Mutating an antibody Fv against a HypC/HybG/HupF family chaperone

A lysine stands among acidic neighbours on a strand of the target, a bacterial hydrogenase formation chaperone of the HypC/HybG/HupF family. An antibody Fv is modelled against this strand and a nearby loop. Every structure and effect described here comes from computer prediction, not measurement.

Target: MCLAVPLEIKEILDNERAVAIQGSAEMEINISLVENPAAGDFVIVHAGFAIETLDIIEAEARLDLFKEMTTE

Starting Fv: VH: EVQLQQSGAELVKPGASVKLSCTASGFTLTRYSMHWVKQRPEQGLEWIGRILPKSGDTKYDPKFQGKATITADTSSNTAYLQLSSLTSEDTAVYYCARDTALKYWGQGTTLTVSS VL: DIVLTQSQKFMSTSVGDRVSVTCKASQNVGNDLAWYQQKPGQSPKALIYSASTRMSGVPDRFTGSGSGTDFTLTISNVQSEDLAEYFCQQNFGFPFTFGGGTKLEIK

Here is the predicted structure of the unmutated complex.
């Protein structure tokens, strides 16, 4: 199972695009594959597409695992 | 067409509370962050805080913590700013705005706090 | 708080000229800077977001540039309707903050 680092939607650009962030990194993503995307949602991104939304508890858990893996 | 229609001017006494409204048209409130901004001539523009209407999550400038309460009613497509314990320092024009980059602004609501 | 400094409070120019309004951030804000125009008696209007992306309907004579700490709004071929106050604003970190404004006078 691959660890996917969640991104937060910072801003909705239109029906298909959003700006997503993780830390200081920003990227434009396609949101057409998820239901009712909104600013503040956490998403898993694959190949530039949001493919899943996460609740805050799940997003925090994945971010904690990512930080643990990258502390070296 | 994106529009933010704000409630009318308010004249209130010190110590009272007021609730200002911002009704969205041309978009669904739940998808976008909604922000409130205070403007006074000598103080410029001050960001008060924002709400994420889908989750109800809020952030405030510490200066407005305890003064301001931001809420949203997604069924009426309306965001609200409540200001409590009003003083003359709260006399200002208040704007609502949409998006993190504040891309769309309401027309402003003038609040006057006078004894 | 991230302080945005617009060192020029007032600027005077003529129709057809080119002017630059500067904004300096107290720390690196990446590209998370926006520019607003406020005409007398009106609400602010967004011109530029993400440092250089023009809002739809904004004339191409308005150009945003810079990143990090130093940002510039350039108005080419100034028109009489550009009489306004111009503000920068950062959305890199909470609380969001504005510059003090630059009043542009035409004539």
């Amino acid at each position: 199972m691959c660890l996917a680092v969640p991104l937060e939607i910072k801003e909705i650009l239109d029906n298909e695009r959003a700006v997503a962030i993780q830390g200081s990194a920003e990227m434009e993503i396609n949101i057409s594959l998820v239901e009712n995307p909104a600013a503040g949602d956490f998403v898993i991104v694959h190949a530039g597409f949001a493919i899943e939304t996460l609740d805050i508890i799940e997003a925090e858990a994945r971010l904690d695992l990512f930080k643990e893996m990258t502390t070296e | 067409e994106v529009q933010l229609q704000q409630s009318g001017a308010e004249l209130v006494k010190p110590g009272a509370s007021v609730k200002l409204s911002c009704t969205a048209s041309g978009f669904t409130l739940t998808r976008y962050s909604m922000h409130w901004v205070k403007q006074r001539p000598e103080q410029g523009l001050e960001w008060i805080g924002r709400i994420l209407p889908k989750s109800g999550d809020t952030k405030y400038d510490p200066k407005f913590q305890g003064k301001a309460t931001i809420t949203a009613d997604t069924s009426s497509n309306t965001a609200y700013l409540q200001l409590s314990s009003l003083t003359s320092e709260d006399t200002a024009v208040y704007y609502c705005a949409r998006d993190t980059a504040l891309k769309y602004w309401g027309q402003g609501t003038t609040l006057t706090v006078s004894s | 708080d991230i302080v945005l400094t617009q060192s020029q409070k007032f600027m005077s120019t003529s129709v057809g000229d080119r002017v630059s309004v500067t904004c300096k951030a107290s720390q690196n804000v990446g590209n998370d800077l926006a520019w607003y125009q406020q005409k007398p008696g009106q609400s602010p209007k967004a011109l530029i977001y993400s440092a250089s992306t023009r809002m739809s309907g904004v004339p191409d004579r308005f150009t945003g540039s810079g990143s990090g700490t130093d940002f510039t709004l350039t108005i080419s071929n100034v028109q009489s309707e550009d009489l306004a106050e111009y503000f920068c604003q950062q959305n890199f970190g909470f609380p969001f903050t504005f510059g003090g404004g630059t009043k542009l006078e035409i004539k």

Numbering runs sequentially along each chain, so that lysine is target K10. Each mutant is compared with the parent, the best design so far.

Heavy-chain Y32 rests against target I12. If Y32R were made, would you expect a stronger or weaker binder? Weaker, by prediction. The mutant cannot be placed reliably on the target. A flexible, charged arginine is probably a poorer partner than an aromatic ring for the nonpolar isoleucine.

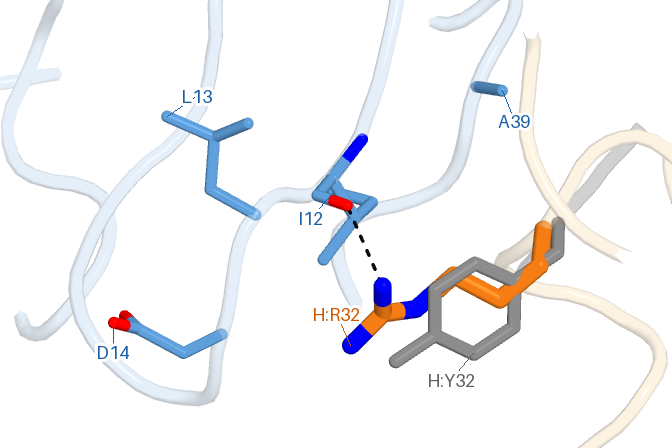
Heavy-chain Y32R near target I12, L13, D14 and A39, with the old side chain gray, the new one orange and target residues blue. Only one of the repeated predictions is pictured each time, with dashes for its possible hydrogen bonds; the description keeps to bonds found in a majority of the models.

Heavy-chain K103 forms a salt bridge with target E11. Would K103Q likely compromise the hold on the target? Yes, the predicted hold weakens, and the binding arrangement becomes uncertain. Neutral glutamine cannot offset the charge of E11, which may matter all the more because acidic heavy-chain D99 lies close by.

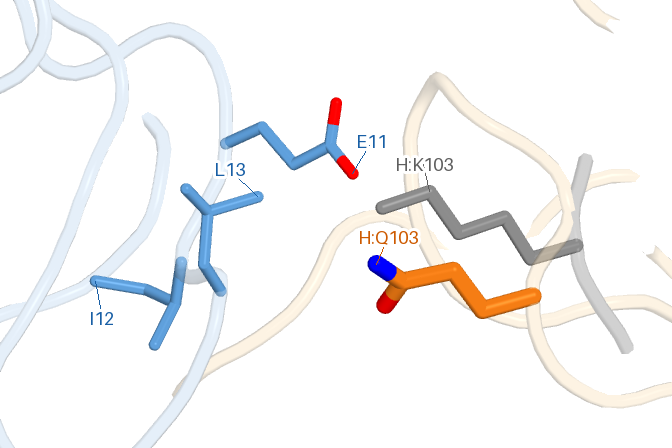
Heavy-chain K103Q near target E11, I12 and L13.

Light-chain D32 makes a salt bridge with target K10 but also sits near the like-charged target E26. True or false: D32G weakens predicted binding. False; it barely shifts, and the parent stays. Glycine keeps no lasting contact, light-chain N91 loses its side-chain hydrogen bond to K10, and heavy-chain K54 leaves target A38. Relief from repulsion by E26 may balance these losses.

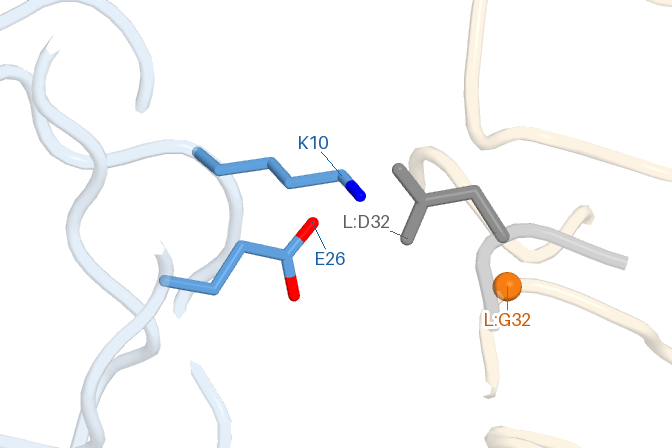
Light-chain D32G near target K10 and E26.

Heavy-chain R31 hydrogen-bonds to the backbone of target P37, while its own backbone pairs with that of target A39. What happens to binding with R31W? It is predicted to deteriorate, and no dependable binding geometry emerges. A rigid indole probably cannot reproduce arginine's long reach to the loop backbone.

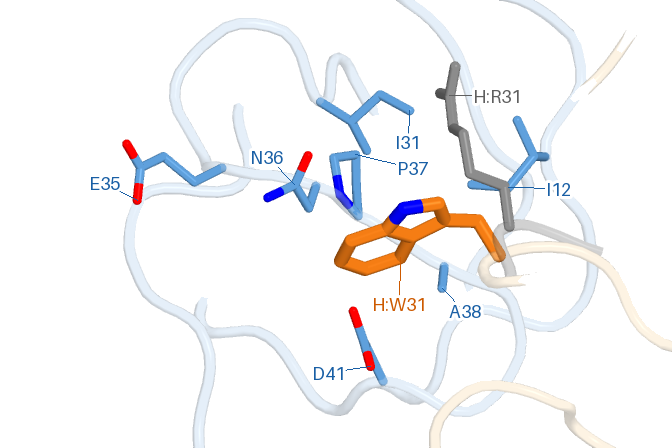
Heavy-chain R31W, laid onto the parent's pose, near target I12, I31, E35, N36, P37, A38 and D41.

Heavy-chain T100 lies against target K10 and hydrogen-bonds to its backbone. Would you call T100A a stronger or weaker binder? Far stronger, as computed, and it becomes the parent. Alanine only grazes target K10 and E11, and heavy-chain K54 slips off target A38. These contacts do not explain the gain; perhaps the branched threonine crowds the strand.

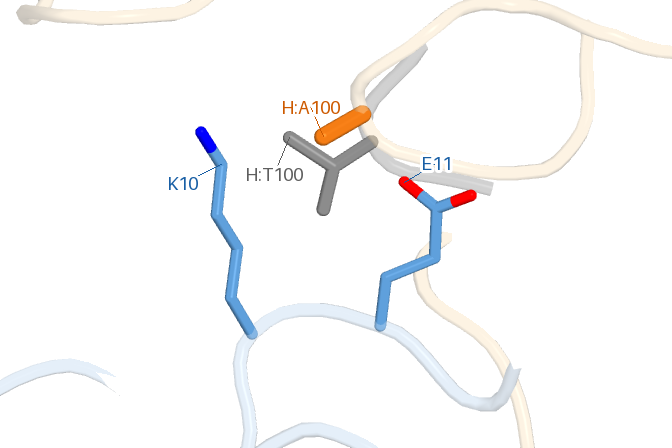
Heavy-chain T100A near target K10 and E11.

Heavy-chain S33 just brushes target A39. Is S33R likely to compromise the hold? Yes, severely, according to the prediction. The mutant finds no convincing position on the target. Arginine might seem a good partner for nearby target E8, but there is probably too little room for it.

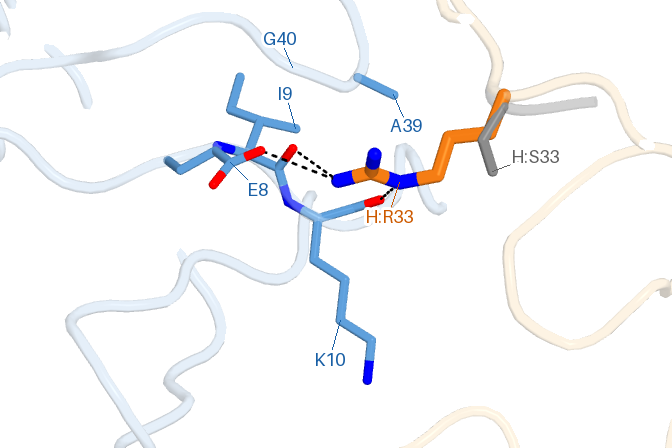
Heavy-chain S33R near target E8, I9, K10, A39 and G40.

Heavy-chain L52 sits against target A39. True or false: L52Y makes a weaker binder. False; predicted binding strengthens, and this mutant, which keeps A100, becomes the parent. The tyrosine lies across target E8, A39 and G40 and hydrogen-bonds to E8. Heavy-chain K54 also regains target A38 and bonds to the backbone of target N36. A broad ring with a polar tip appears to suit these small residues beside an acid.

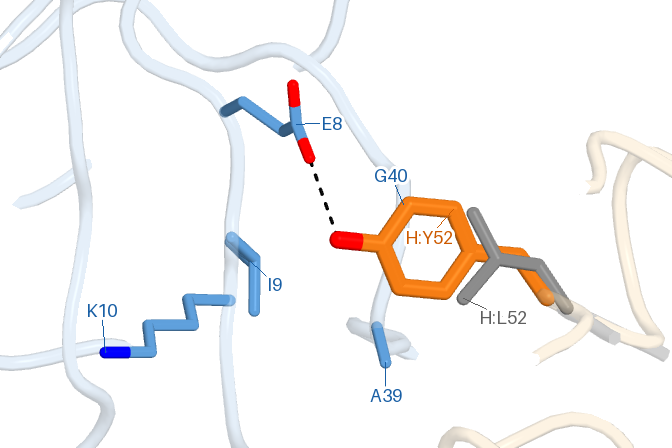
Heavy-chain L52Y near target E8, I9, K10, A39 and G40.

In this parent, heavy-chain S33 lightly touches target K10 and A39. What happens to binding with S33F? It is predicted to deteriorate sharply, leaving the arrangement of the complex in doubt. Since a charged side chain and a nonpolar one both fare badly here, bulk is the likely problem.

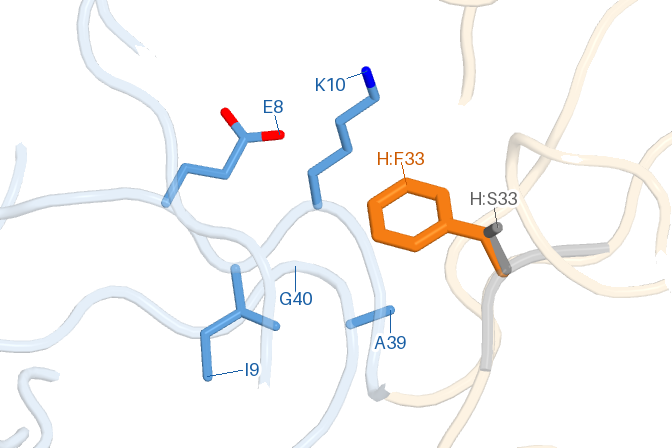
Heavy-chain S33F, laid onto the parent's pose, near target E8, I9, K10, A39 and G40.

Heavy-chain A100 now nestles against target K10. If A100K were made, would you expect a stronger or weaker binder? Much weaker, by prediction, with no trustworthy placement on the target. The long side chain probably overfills a tight space, and it would bring another positive charge close to K10.

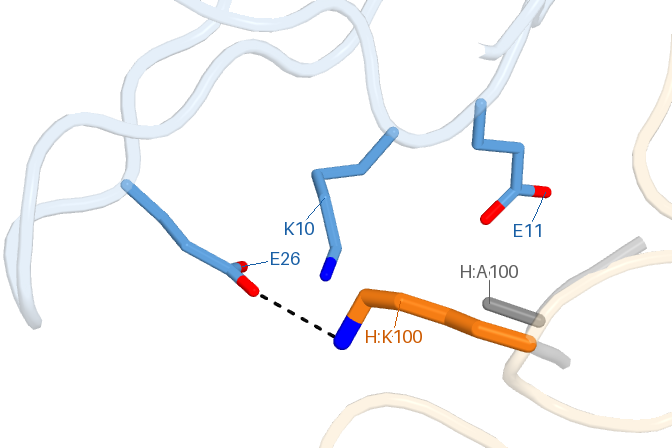
Heavy-chain A100K near target K10, E11 and E26.

Light-chain F92 makes only glancing contact with target S24. Would F92S likely compromise the hold? Unlikely; the predicted hold is about the same, and the mutation is not kept. The serine skims target K10 instead. Neither side chain engages the target closely, which suggests that the ring contributes little.

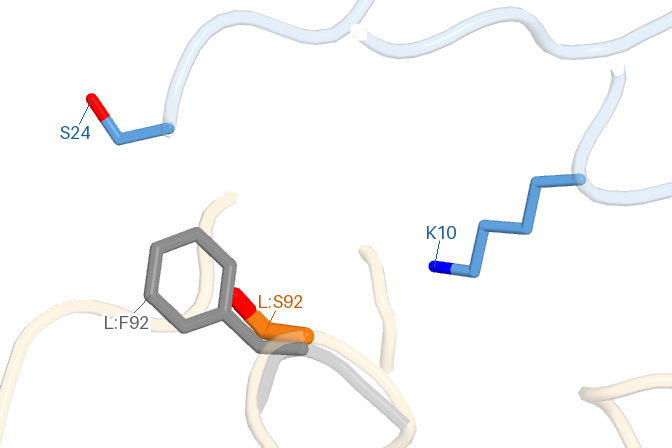
Light-chain F92S near target K10 and S24.

Light-chain D32 still pairs with target K10, close to target E26. True or false: D32Q makes a weaker binder. True, in the prediction. Glutamine hydrogen-bonds to K10 and leans on E26, while light-chain N91 and F92 settle against target K10 and S24, respectively. The added contacts do not explain the decline. Glycine is tolerated in an earlier parent, so losing the charge is unlikely to be the whole cause; glutamine's length may fit poorly.

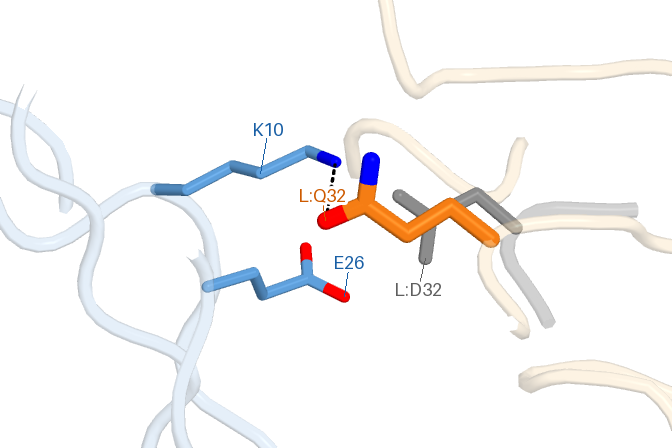
Light-chain D32Q near target K10 and E26.

Heavy-chain R31 retains its bonds to the backbone of target P37 and A39. What happens to binding with R31Y? Predicted binding deteriorates. Tyrosine keeps the backbone pairing with A39 and rests on target N36 and A38, but the P37 bond disappears, as does the bond from heavy-chain K54 to N36. As with tryptophan, a ring seems a poor substitute for arginine's hydrogen bonding.

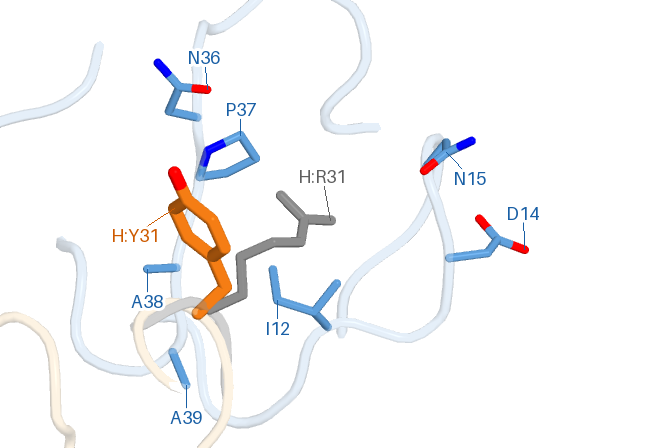
Heavy-chain R31Y near target I12, D14, N15, N36, P37, A38 and A39.

Heavy-chain A100 contacts target K10 in a parent that also carries heavy-chain Y52. Would you call A100T a stronger or weaker binder? Far weaker, as computed. Threonine lies against K10 and restores the hydrogen bond to its backbone, so the contacts again mislead. Alanine's advantage over both threonine and lysine points to a need for a small side chain.

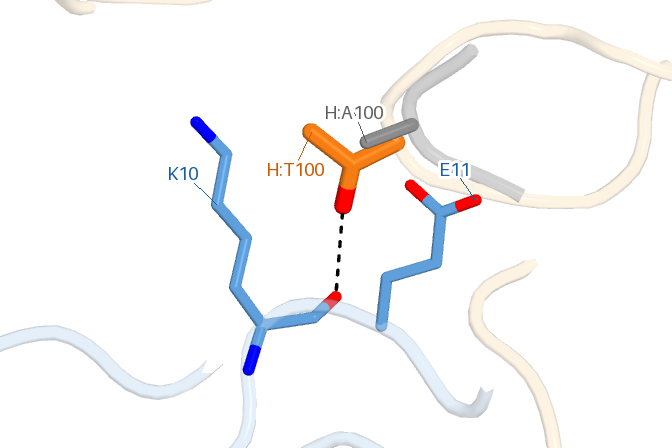
Heavy-chain A100T near target K10 and E11.

Heavy-chain R50 only just reaches target E8. Is R50Y likely to compromise the hold? Yes, the predicted hold is much poorer. The Fv adopts a different pose, with the tyrosine against target I56 and I57, outside the original site. Arginine's charge near E8 may help orient the Fv despite their slight contact.

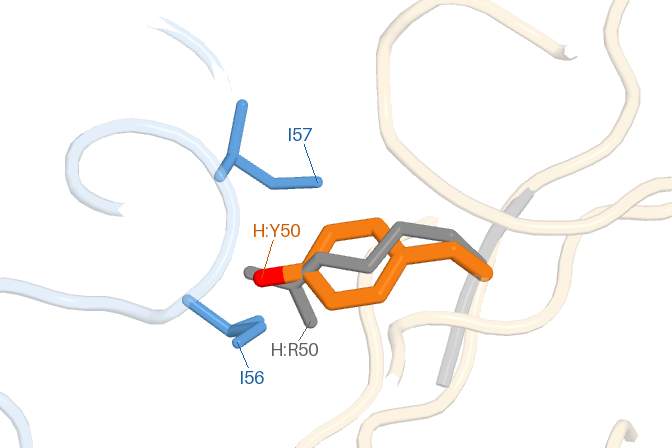
Heavy-chain R50Y near target I56 and I57, with the parent laid onto the mutant's pose.

Heavy-chain Y32 continues to rest on target I12. True or false: Y32F makes a weaker binder. False; predicted binding hardly moves, and the parent stays. Phenylalanine keeps the I12 contact, although heavy-chain K54 loses its bond to target N36. Taken with Y32R, this suggests that the ring matters and the hydroxyl is dispensable.

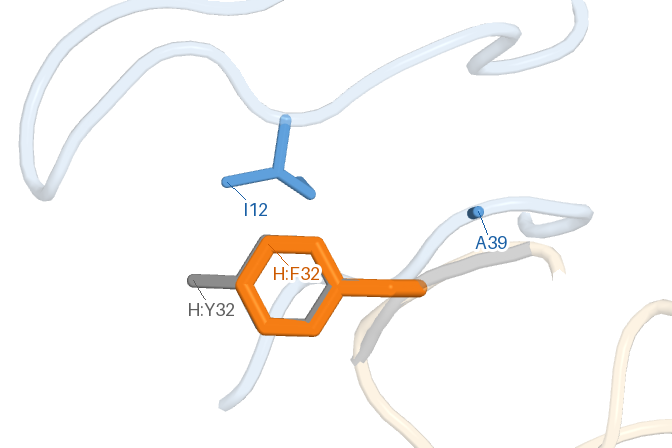
Heavy-chain Y32F near target I12 and A39.

Heavy-chain A101 makes faint contact with target E11. What happens to binding with A101S? Predicted binding improves, and the mutation is kept. Serine hydrogen-bonds to E11 through both backbone and side chain. Heavy-chain R31 gains contact with target I12 and light-chain N91 with target K10, while heavy-chain K54 leaves target A38. The hydroxyl probably supplies a donor for the carboxylate with little added bulk.

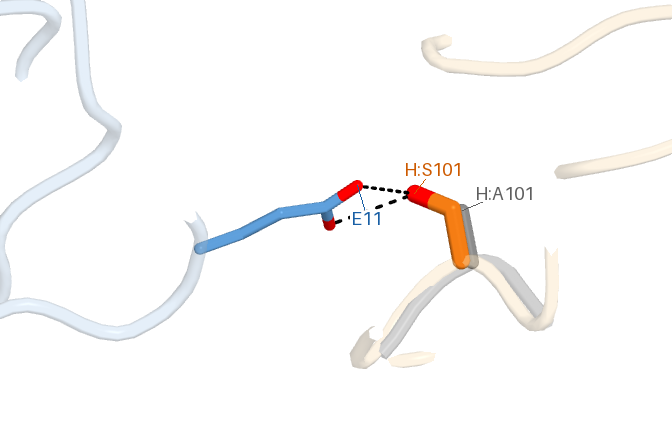
Heavy-chain A101S beside target E11.

The best design overall carries heavy-chain L52Y, T100A and A101S, with the light chain unchanged. It is predicted to bind far better than the starting Fv, and its interface is modelled with confidence.

Best design: VH: EVQLQQSGAELVKPGASVKLSCTASGFTLTRYSMHWVKQRPEQGLEWIGRIYPKSGDTKYDPKFQGKATITADTSSNTAYLQLSSLTSEDTAVYYCARDASLKYWGQGTTLTVSS VL: DIVLTQSQKFMSTSVGDRVSVTCKASQNVGNDLAWYQQKPGQSPKALIYSASTRMSGVPDRFTGSGSGTDFTLTISNVQSEDLAEYFCQQNFGFPFTFGGGTKLEIK

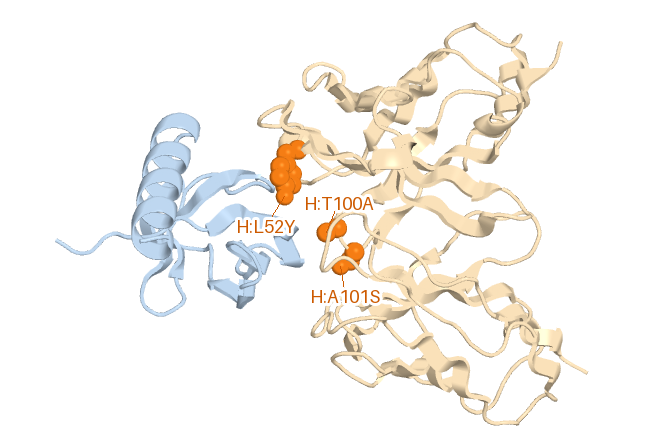
The final complex, with the target pale blue, the Fv pale orange and side chains that differ from the start as orange spheres.

Along the target's strand, the predictions favor a small alanine at heavy-chain 100 against K10, serine and positively charged lysine at heavy-chain 101 and 103 for E11, and an aromatic ring at heavy-chain 32 for I12. Light-chain N91 and D32 also hold K10, although glycine can stand in for D32 and light-chain 92 tolerates serine.

Around the target's loop, they favor arginine at heavy-chain 31 for the P37 backbone and tyrosine at heavy-chain 52 to span E8, A39 and G40. Heavy-chain K54 pairs with target D41, but is never mutated here.

The predictions argue against bulk at heavy-chain 33 or 100, rings at heavy-chain 31, arginine at heavy-chain 32, tyrosine in place of heavy-chain R50, and glutamine at heavy-chain 103 or light-chain 32. They favor an added hydrogen bond only where the side chain supplying it appears to fit.